The binder covers a largely nonpolar patch, edged with charged residues, on methylated-DNA--[protein]-cysteine S-methyltransferase from a Gemmatimonadota bacterium. All structures and binding outcomes described here are computed predictions, and none comes from an experiment.

Target sequence: MQEARHRQDWDDPSYAPRDPVTGLREHLESRYGEISWEPAETGRPLQALRRYFDGDVRAIDKLDVDPGGTEFQAEIWRRLRDIPAGATSTYGDLARSAGRPDAARAAGGAVGANPIPIVIPCHRIVGSNRTLTGFGGGLPRKKWLLEHEGALARTLL

Starting binder, a minibinder of 86 residues: MSSLEEIIEILADPDDSPRAQNAKILKVASYAAMQPNKRAARRLIRALQRAHREGKVRIPEEIAEYLEELLELIDEMPDFLFPDDR

The predicted pose of the binder on its target:
């Protein structure tokens, strides 16, 4: 549904004393995208998260966020977002993908400092023997997230 | 430091760019999702709203509007995400 603010010509300094009745004046280019103006749902990160919990596990992949952090943290967090839903990785592989193959312990520190869990998917890092290793939200949450994403078989109970 | 205090520090960051605002909103949602149960998550968000209304903390208006949406999202989140709600 279009918002009323897109149908007004108040930004045009020559607008006043024009014919206010006809819809033909509304032929201006701004009217071409009358309903489709919200492709990313500006300011709608919670809607993407809602869709994620509803089963659209890729709904959060395109959210544009600036998590802050150091250059190294930001690189690790970017490499975390490269791990797709349904897949897992290890600290060692993560460090290698960030160009720091000898920095697995430092990568673990950056993973633990993740300021936006789920959207930056630190839960997709598992131990090299595929054990569920630490997660700030606790192992039950990590297991649930991995099952939700299809990386683990669901527990029916 | 309490989750409320950490949220207040996050929201005090003056960067209001769309990318930074998205991060702030999602950080608040993450703190709520990490609460032990839905009641605790809602209590955290309502405490933040109250602090804002009372002038004890300044919350950007865009984020203040999202706090109601977040309360709705908490109600809809899977119960299993909140292990103490079982």
């Amino acid at each position: 549904m279009q918002e009323a603010r897109h149908r007004q010509d108040w930004d045009d300094p020559s607008y006043a004393p024009r014919d206010p009745v006809t819809g033909l004046r509304e032929h201006l280019e701004s009217r071409y995208g009358e309903i489709s103006w919200e492709p990313a749902e500006t300011g709608r990160p919670l809607q993407a998260l809602r869709r994620y919990f509803d089963g659209d596990v890729r709904a959060i992949d395109k959210l544009d966020v600036d998590p802050g952090g150091t250059e190294f943290q930001a690189e690790i967090w970017r490499r975390l977002r490269d791990i797709p839903a349904g897949a897992t990785s290890t600290y060692g592989d993560l460090a290698r993908s960030a160009g720091r193959p000898d920095a697995a312990r430092a990568a673990g520190g950056a993973v633990g400092a993740n300021p936006i869990p789920i959207v930056i998917p630190c839960h997709r890092i598992v131990g090299s023997n595929r054990t569920l290793t630490g997660f700030g939200g606790g192992l039950p949450r990590k297991k649930w997230l991995l099952e939700h994403e299809g990386a683990l078989a669901r527990t029916l109970l | 430091m309490s989750s409320l205090e950490e949220i207040i520090e996050i929201l005090a960051d003056p960067d209001d760019s769309p990318r930074a605002q998205n991060a702030k909103i999602l950080k608040v949602a993450s703190y709520a999702a990490m609460q032990p149960n839905k009641r605790a998550a809602r209590r955290l968000i309502r405490a933040l709203q109250r602090a804002h209304r009372e002038g004890k903390v300044r919350i950007p208006e865009e984020i203040a509007e999202y706090l109601e949406e977040l309360l709705e999202l908490i109600d809809e989140m899977p119960d299993f995400l909140f292990p103490d709600d079982r």

The binder's second helix lies across the target's D64–D66 and P115–V119 loops and reaches target R141. Its fourth helix follows the target helix bearing L46, L49 and R50, and its tail meets target F53 and W144. Each step edits the working design, the best one so far.

## Step 1: A33V/Y66W/M77I/P83M

The A33V/Y66W/M77I/P83M variant underperforms the starting design in predicted binding. Binder V33 reaches target F53 but loses alanine's backbone hydrogen bond to target R141. Binder W66 only grazes target L46 and lacks tyrosine's hydrogen bond to target G43. Binder I77 stays against target F53, while M83 gives up proline's contact with target R141. The lost hydrogen bonds may matter, but no edit can be singled out.

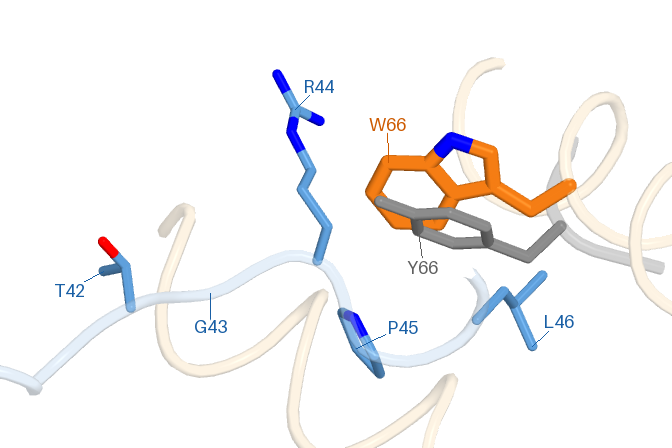
Y66W near target G43, P45 and L46, with the old side chain in gray, the new one in orange and target residues in blue. Each close-up shows one of several predicted models, with close polar atoms joined by dashes; the text goes by what most predictions agree on, which may be fewer bonds.

## Step 2: I10V

I10V brings a loss of predicted affinity. Neither residue at this first-helix position makes steady contact with the target, yet binder L26 and K27 both leave target I116 as other contacts form nearby. Removing a methyl group may alter the binder's internal packing, though the contacts offer no direct explanation.

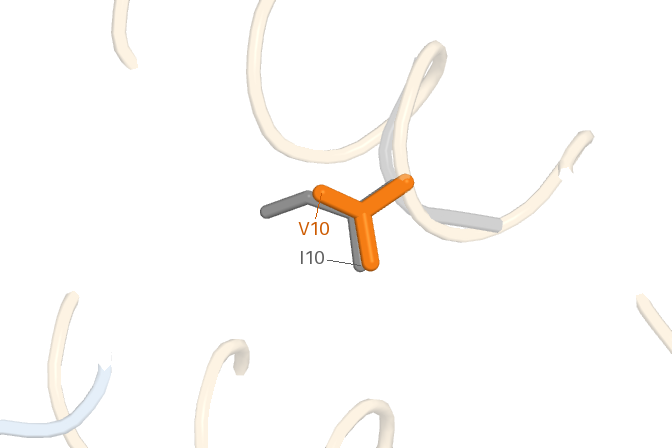
I10V, with the old binder laid onto the new pose and no target residue close enough to draw.

## Step 3: L70F

Benchmarked against the working design, L70F ranks far lower for predicted binding. Binder L70, in the fourth helix, only brushes target L46, and the variant cannot be placed on the target with confidence. A rigid aromatic ring may be too large here, but no reliable structure confirms this.

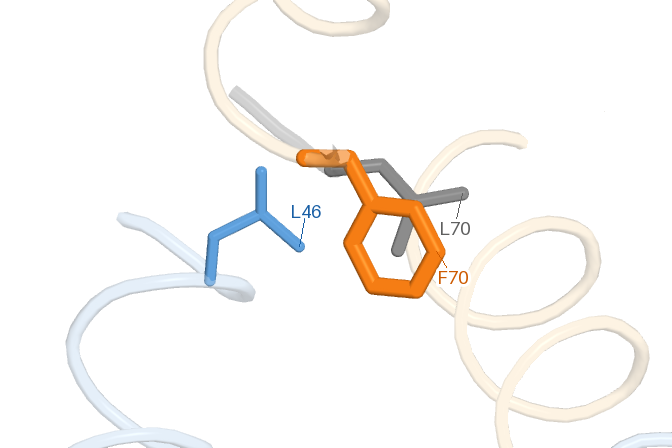
L70F beside target L46.

## Step 4: L26N

L26N produces much looser predicted binding. Binder L26 projects from the second helix against target P45, I116 and V119. With asparagine, the model finds no dependable binding arrangement. A polar amide probably suits these nonpolar neighbours poorly, since burying it costs hydrogen bonds to water.

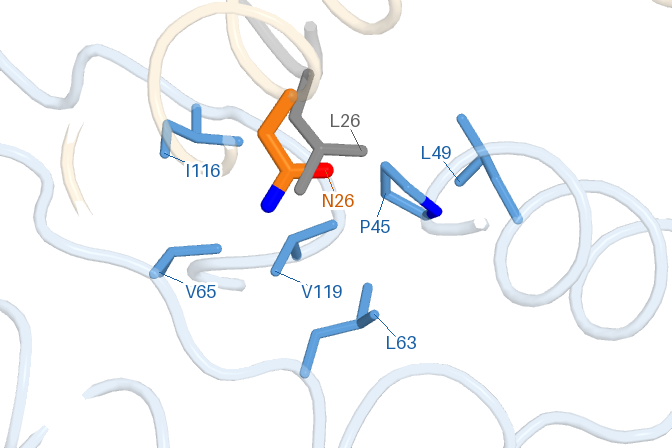
L26N laid onto the earlier design's pose, among target P45, L49, L63, V65, I116 and V119.

## Step 5: E72N/E76L/F80N/L81H

According to the structural model, E72N/E76L/F80N/L81H decreases binding. Binder position 72 remains marginal, but E76L removes a salt bridge to target R50. In the binder's tail, N80 adds a hydrogen bond to target W144, and H81 keeps leucine's contacts while also reaching W144. The lost charge pair could outweigh these additions, although binder R19 also loses some of its hold on target V65 and D66.

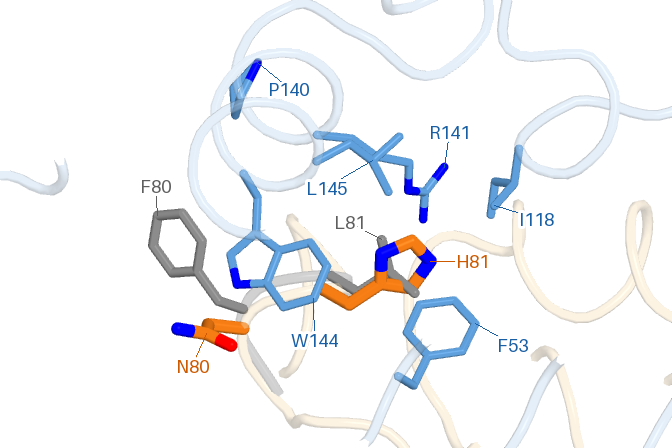
L81H and F80N near target F53, R141, W144 and L145.

## Step 6: F80E

The F80E variant outperforms the working design in predicted binding. Glutamate in the binder's tail rests against target W144, as phenylalanine does, and binder Y66 gains contact with target P45. An acid might be favored by nearby target R141, but no salt bridge appears, so the contacts leave the gain largely unexplained. F80E is carried forward.

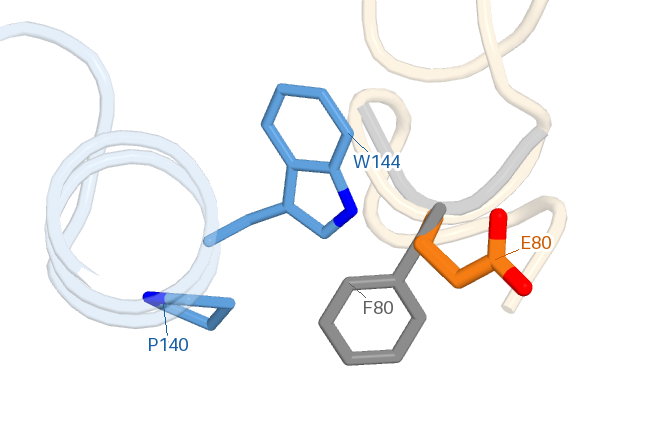
F80E beside target P140 and W144.

## Step 7: A23K

A23K brings a large loss of predicted affinity. Binder A23, in the second helix, sits lightly against target V65, D66 and I116. Lysine leans on target D66 without forming a salt bridge, and the binder shifts. Binder N22 loses its hydrogen bond to target D64, and binder L26 leaves target V119. In this setting, the longer side chain seems to displace its neighbours.

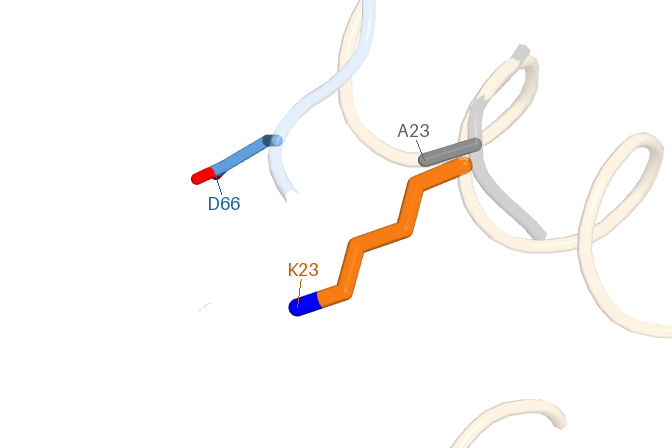
A23K beside target D66, with the old binder laid onto the new pose.

## Step 8: K27Y

Set against the working design, K27Y ranks lower for predicted binding. Binder K27 lies along target P115 and I116, whereas tyrosine keeps only P115. Next door, binder L26 loses target V119. A flexible chain may follow this loop better than a stiff ring.

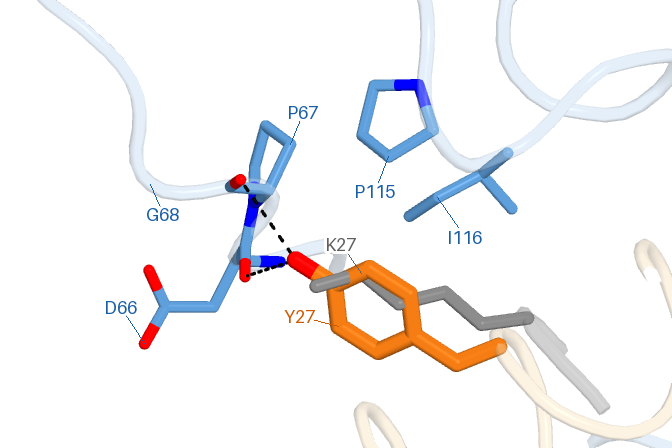
K27Y near target D66, P67, G68, P115 and I116.

## Step 9: P18A/R19Y/E76D/E80S

P18A/R19Y/E76D/E80S produces much looser binding in the model. Binder R19 forms a salt bridge with target D64 and hydrogen bonds to the backbone of target V65 and D66. Tyrosine merely rests against D64, and the binder moves. Binder position 18 stays off the target, D76 preserves the salt bridge to target R50, and S80 hydrogen-bonds to target W144. The arginine's removal is the likeliest cause, though it is not tested alone.

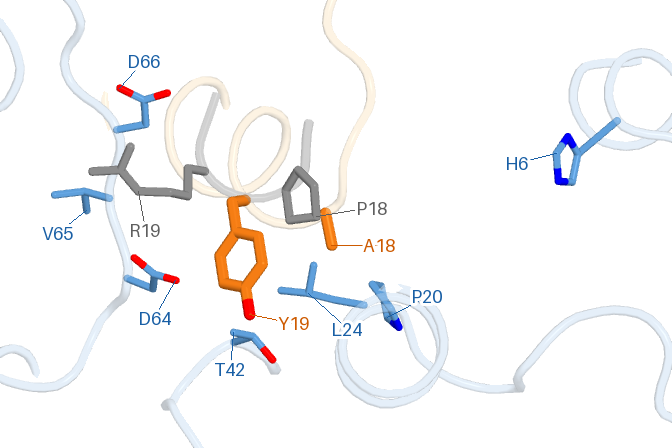
R19Y and P18A, with target residues including D64, V65 and D66.

## Step 10: A33I

According to the structural model, A33I leaves binding about the same. Binder A33 hydrogen-bonds through its backbone to target R141. Isoleucine trades this for glancing contacts with target L49, F53, I118 and R141, and the two effects may cancel. The edit is not kept.

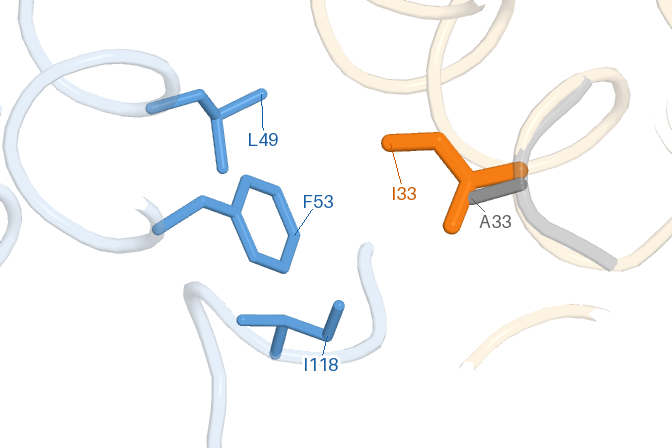
A33I facing target L49, F53 and I118.

## Step 11: A23K/Y31Q/I45V/Y66Q

The A23K/Y31Q/I45V/Y66Q variant is predicted to outperform the working design. Binder K23 now lies against target P67, rather than D66 as in step 7. Binder Q66 loses tyrosine's hydrogen bond to target G43 and only skims target P45 and L46. Binder positions 31 and 45 have no steady target contact before or after.

Elsewhere, binder L70 settles against target L46, binder M34 reaches target F135, and binder K27 exchanges its packing for a hydrogen bond to the backbone of target P115. Since A23K alone is strongly unfavorable in the model, its companions probably change how the lysine fits, but none can claim the gain individually. All four edits are carried forward.

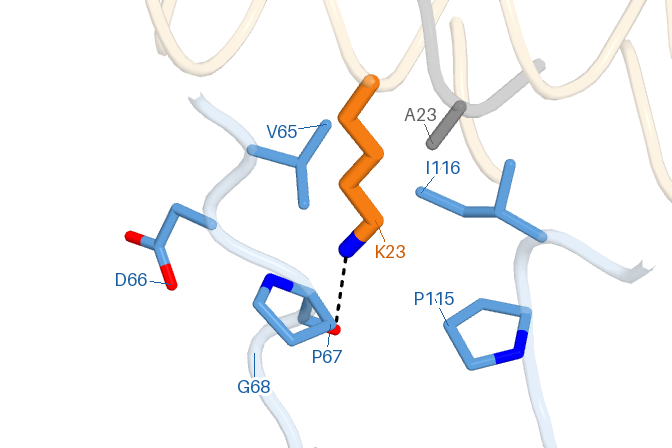
A23K near target V65, D66, P67, G68, P115 and I116.

## Step 12: A33I

On the new working design, A33I brings a loss of predicted affinity. The local exchange repeats step 10, with light contacts replacing the hydrogen bond to target R141. This time, however, binder R19, N22 and K23 also lose contacts with target D66, D64 and P67, respectively. Extra bulk at one end of the helix may now unsettle the other end.

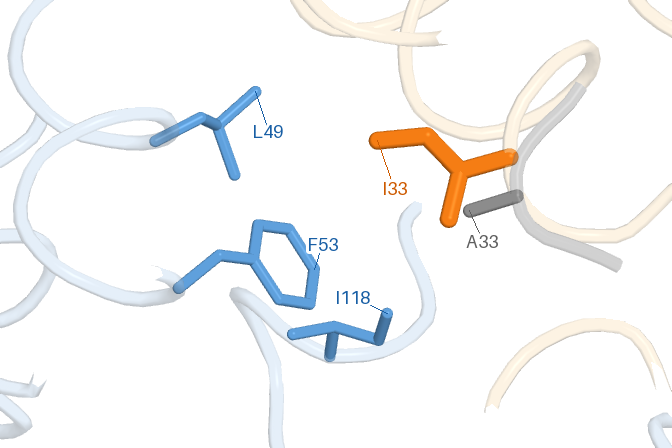
A33I near target L49, F53 and I118.

## Step 13: L26N/A33L/Q35N/P78E

Compared with the working design, L26N/A33L/Q35N/P78E ranks far lower for predicted binding. The binder shifts, and its N26 hydrogen-bonds to the backbone of target D64 but loses leucine's contacts with target L49 and V119. Binder L33 reaches target F53 and I118, while N35 loses glutamine's backbone hydrogen bond to target R141. Binder E78 pairs with R141 at the expense of proline's contacts with target F53 and W144. Step 4 suggests that L26N contributes to the loss.

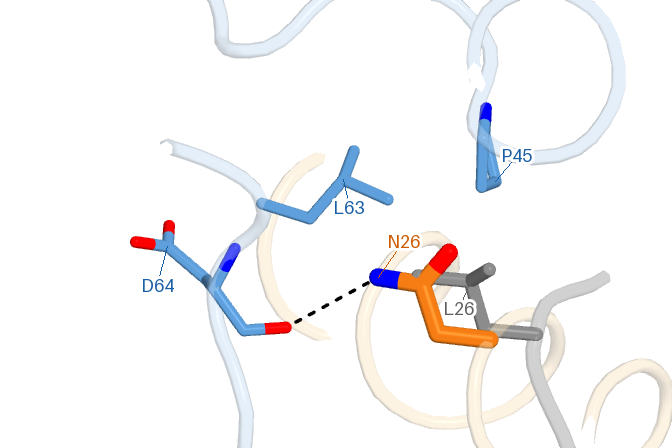
L26N near target P45, L63 and D64, with the old binder laid onto the new pose.

## Step 14: K23A/Q31Y/Q66Y/E80F

K23A/Q31Y/Q66Y/E80F produces much looser predicted binding. These reversions leave only I45V from the accepted edits. Binder A23 no longer reaches target P67, Y31 stays off the target, and Y66 and F80 lie against target L46 and W144. Binder L26, K27 and L70 lose their links to target L49, the P115 backbone and L46, respectively. I45V by itself therefore appears insufficient to sustain the earlier gains.

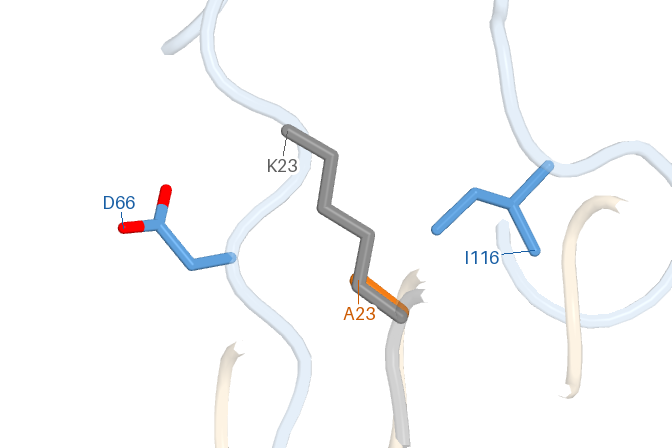
K23A near target D66 and I116, with the old binder laid onto the new pose.

## Step 15: M77L

According to the structural model, M77L decreases binding. Both side chains, just past the binder's fourth helix, rest against target F53. Unbranched methionine may adapt better to the ring, but the unchanged contacts do not account for the difference.

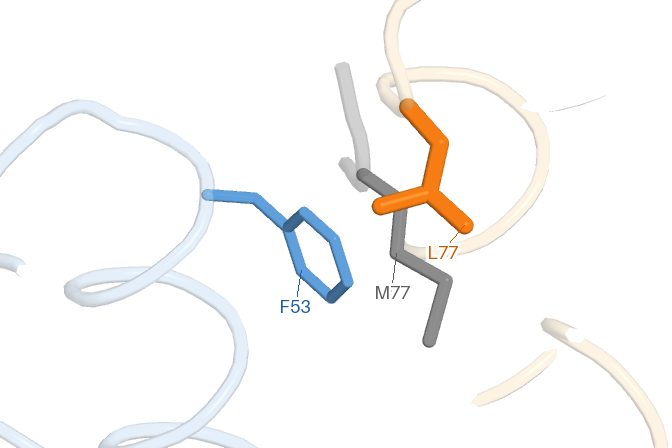
M77L against target F53.

## Step 16: R19K/L73I/L81S/R86Q

The R19K/L73I/L81S/R86Q variant greatly underperforms the working design in predicted binding. Binder K19 keeps the salt bridge to target D64 but loses arginine's hydrogen bond to target V65. Binder I73 exchanges target L46 for F53 as the pose changes. Binder S81 gives up leucine's contacts with target F53, R141, W144 and L145, and Q86 loses the hydrogen bond to target P140. The tail's weakened grip is a plausible cause, though not an isolated one.

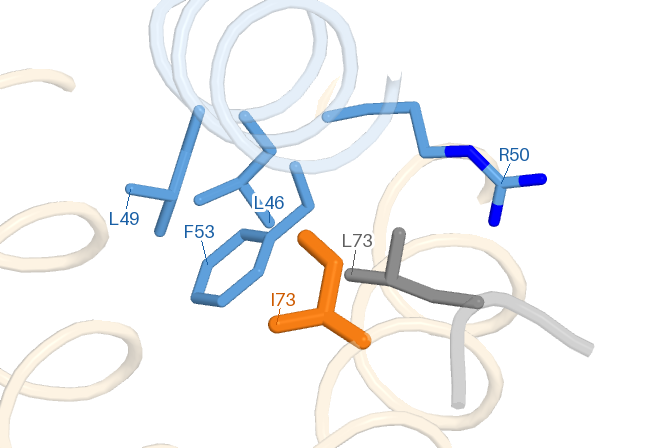
L73I among target L46, L49, R50 and F53.

## The final design

The best design overall comes from step 11. It carries A23K/Y31Q/I45V/Y66Q/F80E and is predicted to bind far better than the starting design, with a confidently modelled interface.

Final sequence: MSSLEEIIEILADPDDSPRAQNKKILKVASQAAMQPNKRAARRLVRALQRAHREGKVRIPEEIAEQLEELLELIDEMPDELFPDDR

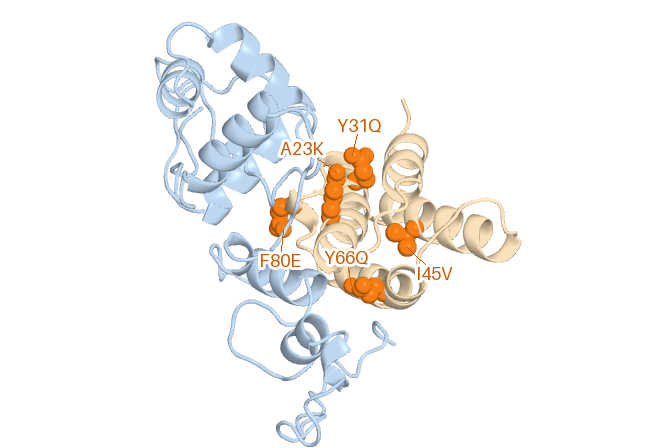
The final complex, with the target in pale blue, the binder in pale orange and side chains that differ from the start as orange spheres.

The predictions favor a nonpolar centre, with binder L26 against target P45, L49, L63 and V119, and binder L70 and L73 against target L46. Binder M34 covers target I118 and F135, while binder M77, P78 and L81 gather around target F53. At the rim, they favor binder R19 paired with target D64, an acid at binder position 76 facing target R50, and glutamate over phenylalanine at binder position 80. Backbone hydrogen bonds from binder positions 33–35 and 81 hold target R141. Some of these preferences rest only on contacts and combined edits.

The predictions argue against a polar amide at binder position 26, aromatic rings at 27 or 70, valine at 10 and leucine at 77, and they show no benefit from enlarging A33. They favor binder K23 only together with its accompanying edits, so that combination is best transferred as a unit.